The target is a PRD domain-containing protein from Actinomycetes.

Target sequence: MDERLRLRLDLFREMAQTPPGVVDFVASELARLEPDFDVTDDTAGSLTSHLVAALGRLLRGEPDIDPPADVVYRQVVDEAPAAVDAAARVSGRAEAALGVPLSAVEQQYLSLHLGALALTATKENR

Starting antibody Fv, with heavy (HC) and light (LC) chains each numbered sequentially: VH: QVQLVQSGAEVKKPGASVKVSCKASGYISEEDILHWVRQAPGQGLEWMGYIFPLIDETKYAQNFQDRVTMTRDTSISTAYMELSRLRSDDTAVYYCARSNPFSEEGFLSYWGQGTTVTVSS VL: DIVMSQSPSSLSASVGDRVTITCKSSQSVYRSSSKFNLLAWYQQKPGKSPKLLIYWASTRASGVPDRFSGSGSGTDFTLTISSLQPEDFATYYCQQGYASITFGQGTKLEIK

In silico complex, binder last:
């Protein structure tokens, strides 16, 4: 990951609203993406911010935000089905590491972000 | 281009409340922080607080903590600032302004046109 | 709270002059994690909203003419207008973003 993405993570660590362990979890998930994707602030900044915020809400016991538009989510299911599976795996790891799975709404948002990453930032075979 | 369009001027009596709206047009990121800043006649800028939707954080300046409420309605891209128990020294122009803490322009890069609130007894 | 003190409070100058406005903070506004001084300068013309001129102490905002420059670090900051133009007649504010937000009291720049 680039310096701007590391700075983004550090800014979240400084925020009082960010529960312990969340930023380290998100950093480890970004590292899991690096072999297959070009992970930078430009490609993964929004993914990073959304995932930190989502885990924060879940750990604080706050209600879900409104789901994404159905047509937008259905497009990801159709065009990037691997992103849906990846979001579910992130949910499983979040439960193991932080004690909370992602809600169905947050898995949909994560699928959108992972789908966008897959369509725009996939590394060539080596 | 982001534009912030605020509600019209208000005239209030002491003890009343005022609710000012700030509607965003154009692109707005969930990472945007919306601030409220006021300016009394002939005076400087006074920060009142912000709402940061991404992390559901609201922060108020100490002087306003017990009288101000900042809210938003994402369905219409509109934020609100309500100030209660108005006094004559609350007469000011009230601005909304936007920042993004993650961008290189992480300061108040866009401002609404201002809303004049006059409190007269 | 971090108190921001501007000097002078008002200033008269002629077109073409070099103008310097200072801003002092009651504590450092340098954020070591980002390596930026979290200080901005704004211009406000009568009846108008403030306009961002300088952020991170020395970076010009988009569309701001080269005659505007910012300098300083930690607690001591300066806005310089190298050759004053008629459209620069305004009030100037500094602002820290390190801990909450506070503004300086302003410097009114008048053309002689």

All structures and outcomes are computed rather than measured, with each effect inferred by comparing how a prediction model scores the interfaces.

## Trial 1: HC L54F

HC L54F, in CDR-H2, scores far below the starting design, which remains the incumbent. The leucine rests against target F12, S49 and A53, a largely nonpolar surface suited to a hydrophobic side chain. The model cannot place the variant reliably, so its contacts offer no explanation for the drop.

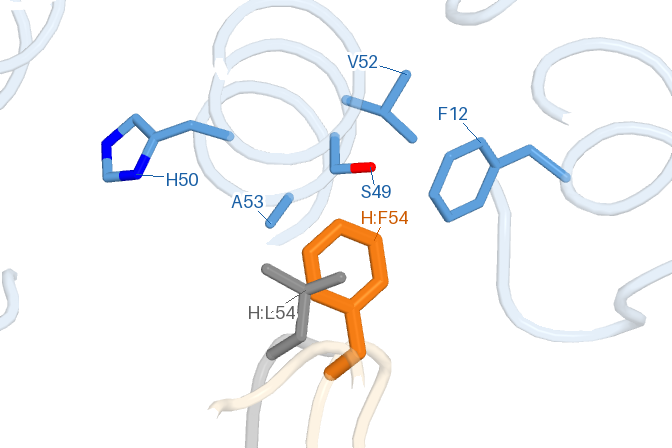
HC L54F beside target F12, S49, H50, V52 and A53, with the old side chain in gray, the new one in orange and target residues in blue. In every panel, a dashed line is a polar contact in that particular model; the text follows the consensus of the predictions, so the two can differ.

## Trial 2: HC L54G

HC L54G is a poorer predicted binder than the incumbent. Glycine removes the side chain that meets target F12, S49 and A53, and no dependable binding geometry emerges. Lost hydrophobic contact and a more flexible loop are both plausible causes.

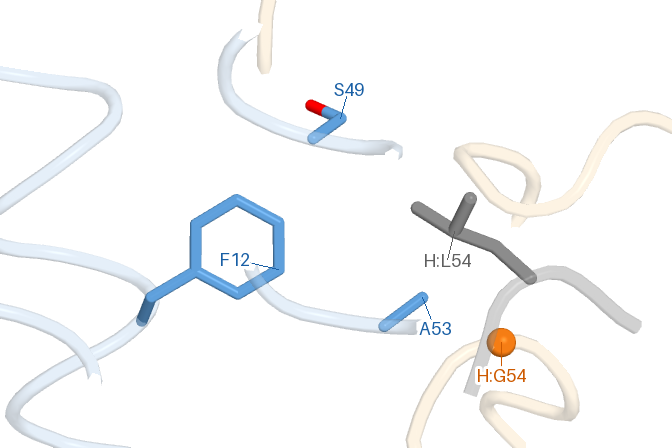
HC L54G with target F12, S49 and A53.

## Trial 3: HC E31T

The CDR-H1 change HC E31T makes binding far less likely, by the model. The glutamate forms a salt bridge with target R8 and a hydrogen bond to target S49. Threonine is shorter and uncharged, so loss of the salt bridge is a likely cause, although the variant's placement is too uncertain to confirm this.

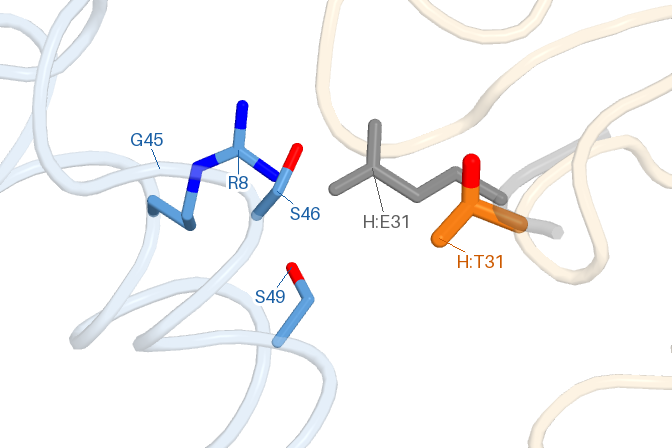
HC E31T laid onto the incumbent's pose, with target R8, G45, S46 and S49.

## Trial 4: HC L54N

With HC L54N, the design scores far below the incumbent. Asparagine is close to leucine in size but would present a polar amide to target F12 and A53. The model settles on no clear arrangement, possibly because burying that amide costs more than this surface can repay.

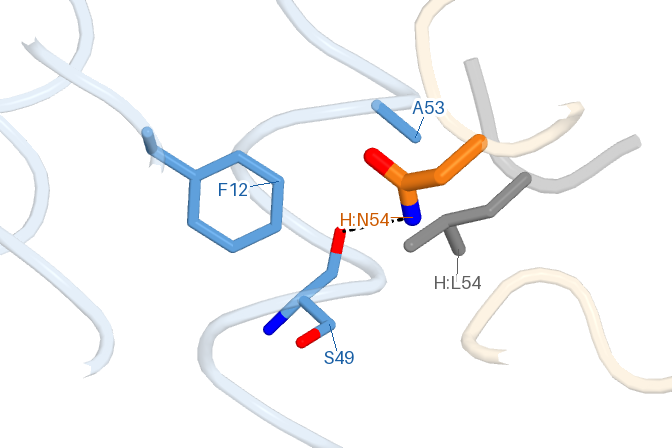
HC L54N near target F12, S49 and A53.

## Trial 5: HC L54S

HC L54S scores below the incumbent, which is still the starting design. The leucine's contacts with target F12, S49 and A53 give way to a glancing approach to target A53 and R57. Serine appears too small and polar to cover the patch.

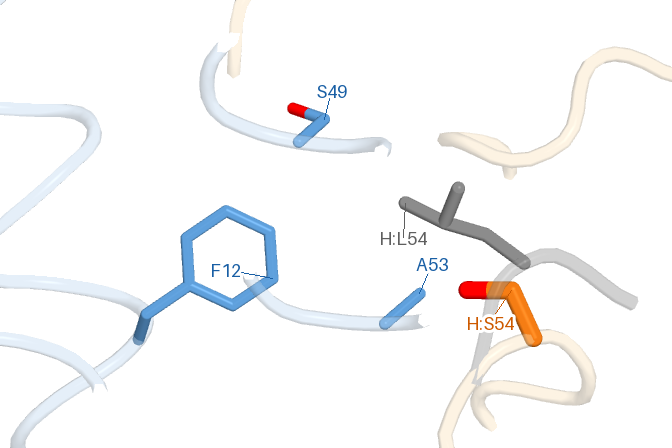
HC L54S alongside target F12, S49 and A53.

## Trial 6: HC I33F

HC I33F, in CDR-H1, is a better predicted binder and becomes the incumbent. The isoleucine has no consistent contact with the target, whereas the phenylalanine reaches target M15. Aromatic rings pair well with methionine, which may explain the gain. The effect also extends across the interface: LC F36 now meets target E3 and R4, and LC L38 meets target L7.

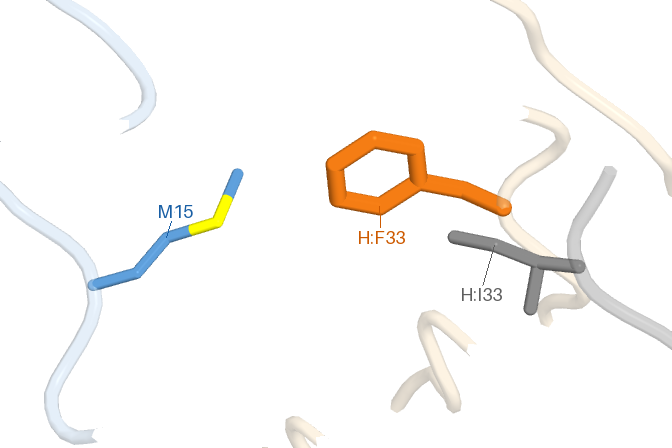
HC I33F with target M15.

## Trial 7: HC L54F

HC L54F, now made in the presence of HC F33, scores above the incumbent and is carried forward. The ring keeps the leucine's contacts with target F12, S49 and A53 and adds target H50, while LC W56 loses contact with target L7. Fuller coverage of the patch probably accounts for the improvement.

The same change scores far below the starting design in trial 1, and the backgrounds differ only by HC I33F. One reading is that HC F33 steadies an arrangement in which the larger side chain fits.

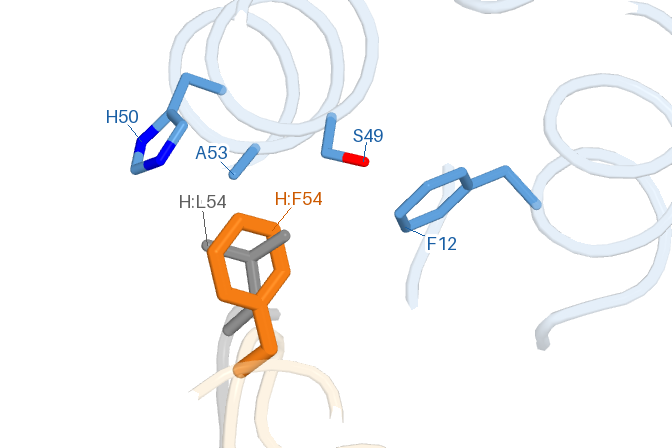
HC L54F with target F12, S49, H50 and A53.

## Trial 8: HC E57H

In CDR-H2, HC E57H gives a much poorer predicted binder. The glutamate lies along the target loop at M15, A16 and Q17 and hydrogen-bonds to the backbone of A16 and Q17. Histidine still touches target M15 and Q17, with a hydrogen bond to the latter, but loses A16, and HC F54 separates from target F12. A carboxylate is a good acceptor for backbone amides, and imidazole seems unable to hold this loop in the same way.

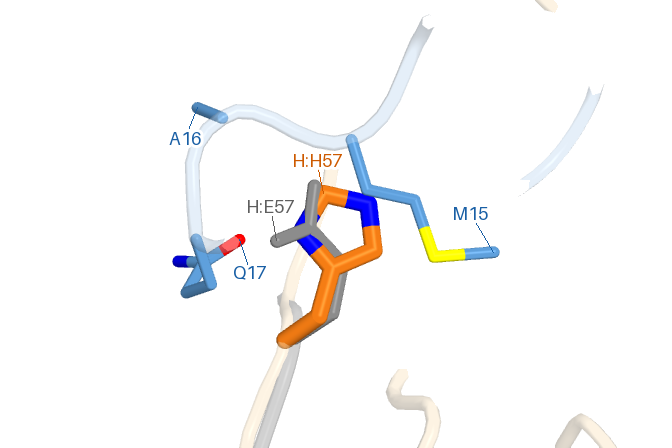
HC E57H beside target M15, A16 and Q17.

## Trial 9: LC F36L

LC F36L, in CDR-L1, scores about level with the incumbent and is not retained. The phenylalanine lies against target E3, R4 and L7, while the leucine makes no lasting contact. These interactions near the start of the target chain therefore seem to contribute little.

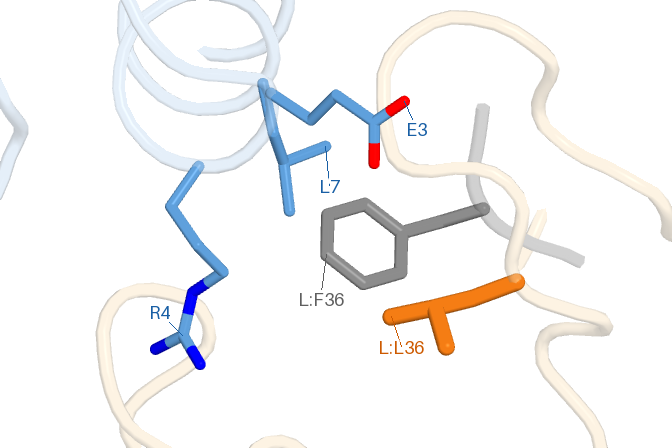
LC F36L with target E3, R4 and L7.

## Trial 10: HC F54T

By the model, HC F54T is far less likely to bind than the incumbent. Where the ring covers target F12, S49, H50 and A53, threonine only grazes target A53 and R57. The binder shifts, losing the contact of HC I55 with target F12, the salt bridge from LC R31 to target E14 and the hydrogen bond from LC S33 to target D10. Losses on both chains suggest that HC F54 helps to seat the whole Fv.

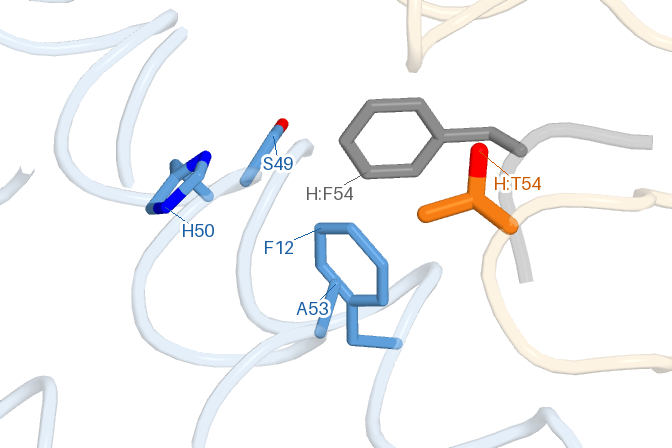
HC F54T near target F12, S49, H50 and A53.

## Trial 11: LC A99L

The CDR-L3 change LC A99L scores above the incumbent and is kept, joining HC I33F and HC L54F. Alanine has no stable contact with the target, but leucine reaches target L11, E14 and M15. The longer side chain probably extends the hydrophobic interface, burying more of L11 and M15, which the HC loops also engage.

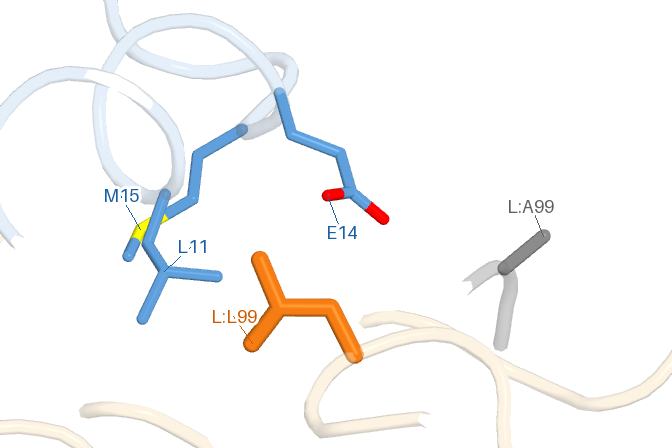
LC A99L with target L11, E14 and M15, the old binder laid onto the new pose.

## Trial 12: HC F54R

HC F54R is a far poorer predicted binder than the incumbent. The ring's contacts with target F12, S49, H50 and A53 disappear, and the arginine sits near target R57, another positive charge. The binder moves, and HC E30 loses its hydrogen bond to target H50. Repulsion may compound the loss of nonpolar contact, and bulk alone does not appear sufficient here.

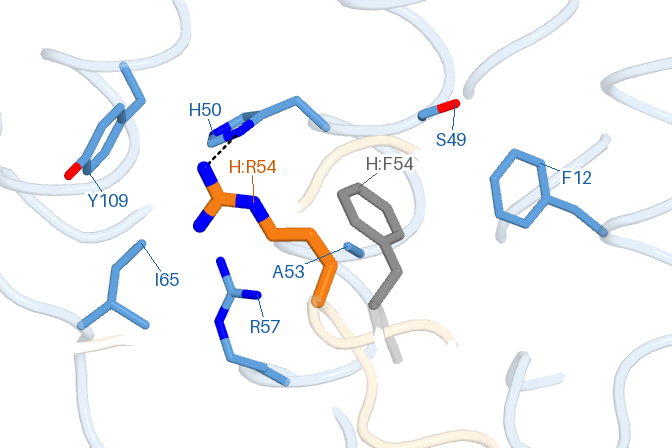
HC F54R among target F12, S49, H50, A53, R57, I65 and Y109.

## Trial 13: HC S103G

HC S103G, in CDR-H3, scores far below the incumbent. The serine only brushes target R4 and the glycine has no persistent contact, so direct interactions do not explain so large a drop. However, the binder repositions and HC P101 parts from target L11. Glycine may loosen the loop conformation that presents HC P101 and F102 to the target.

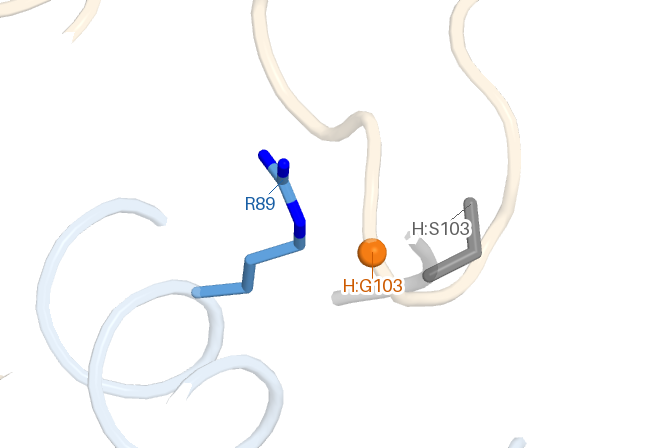
HC S103G with target R89, the old binder laid onto the new pose.

## Trial 14: LC R31H

With LC R31H in CDR-L1, the design is about as likely to bind, by the model, and the incumbent stands. The arginine's salt bridge with target E14 is replaced by histidine contacts with target L7 and D10, including a hydrogen bond to D10. Nearby, LC S34 gains target E3 and loses target R6. The new interactions may offset the old, or the salt bridge may simply be worth little.

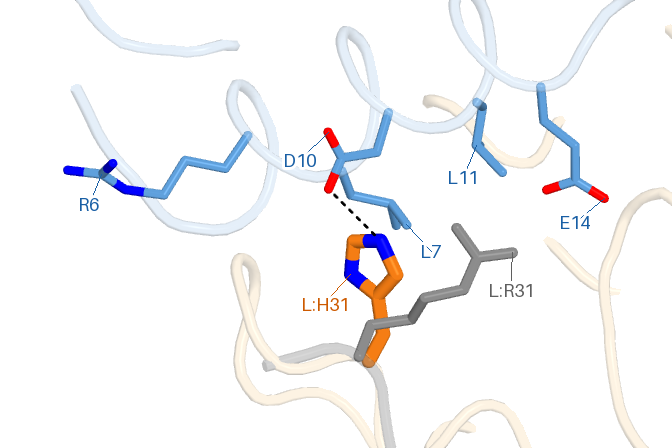
LC R31H with target R6, L7, D10, L11 and E14.

## Trial 15: LC L99D

LC L99D yields a poorer predicted binder. Aspartate maintains none of the leucine's contacts with target L11, E14 and M15, and neighbouring LC Y98 also loses target L11. A short, negative side chain is presumably ill suited to a hydrophobic patch bordered by a glutamate.

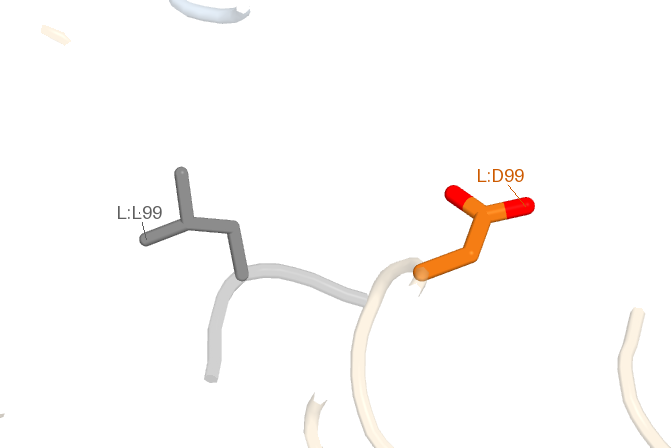
LC L99D with the old binder laid onto the new pose and no target residue near enough to be drawn.

## Trial 16: LC S34H

LC S34H, in CDR-L1, scores on a par with the incumbent and is not adopted. Serine and histidine both touch target R6 and L7. The site apparently has room for a ring but offers it no additional partner.

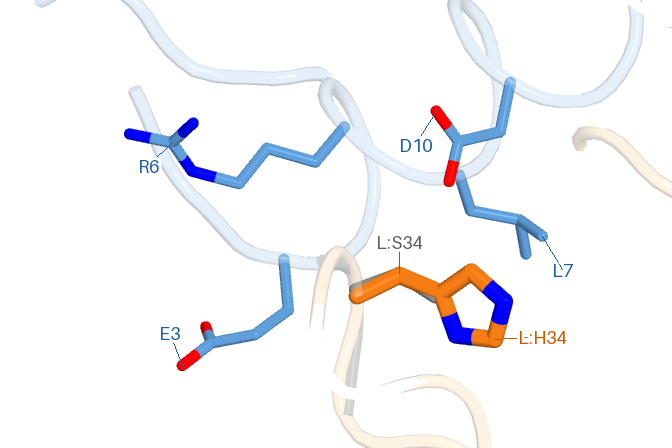
LC S34H beside target E3, R6, L7 and D10.

## Trial 17: LC F36H

LC F36H leaves predicted binding essentially unchanged, and the incumbent is kept. Histidine does not sustain the phenylalanine's contacts with target E3, R4 and L7. Within the same loop, LC S33 gains side-by-side contact with target D10 and LC S34 loses target R6. Together with LC F36L, this suggests that the phenylalanine's contacts are dispensable.

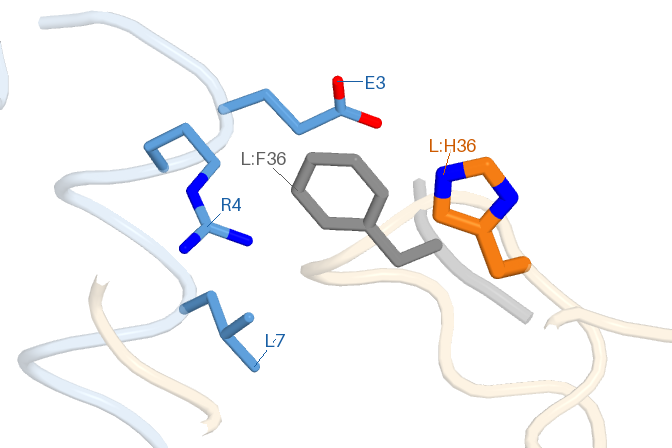
LC F36H with target E3, R4 and L7.

## Final design and target preferences

The best design of the series carries HC I33F, HC L54F and LC A99L. It scores far above the starting design, and its interface is predicted with confidence.

Final sequence: VH: QVQLVQSGAEVKKPGASVKVSCKASGYISEEDFLHWVRQAPGQGLEWMGYIFPFIDETKYAQNFQDRVTMTRDTSISTAYMELSRLRSDDTAVYYCARSNPFSEEGFLSYWGQGTTVTVSS VL: DIVMSQSPSSLSASVGDRVTITCKSSQSVYRSSSKFNLLAWYQQKPGKSPKLLIYWASTRASGVPDRFSGSGSGTDFTLTISSLQPEDFATYYCQQGYLSITFGQGTKLEIK

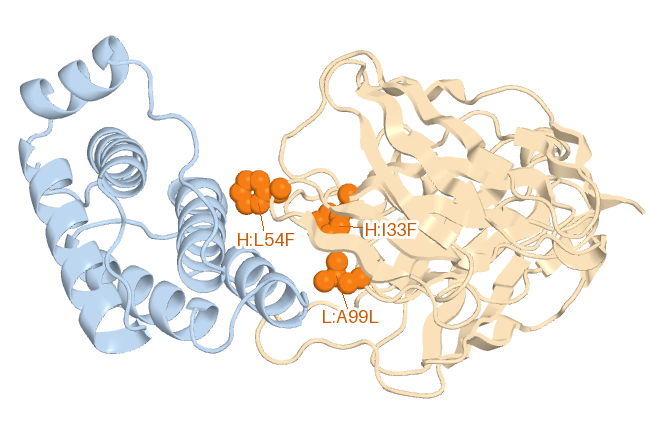
The final complex, with the target in pale blue, the binder in pale orange and the side chains that differ from the start as orange spheres.

The predictions favor hydrophobic coverage of target L11, F12, M15 and A53. Phenylalanine is preferred at HC 33, against target M15, and at HC 54, across target F12, S49, H50 and A53, although the latter outscores leucine only with HC F33 present. Leucine at LC 99 extends this coverage. HC F52, I55, P101 and F102 and LC Y98 share the same surface, but their contributions are not tested individually.

Around this core, the model prefers glutamate at HC 31, facing target R8 and S49, and at HC 57, facing the backbone of target A16 and Q17. It also prefers serine to glycine at HC 103, perhaps to preserve the shape of CDR-H3. LC 31, 34 and 36 tolerate the changes tried, even where contacts are lost.

The predictions argue against small, polar or positively charged residues at HC 54, aspartate at LC 99, glycine at HC 103, and giving up the carboxylate at HC 31 or HC 57.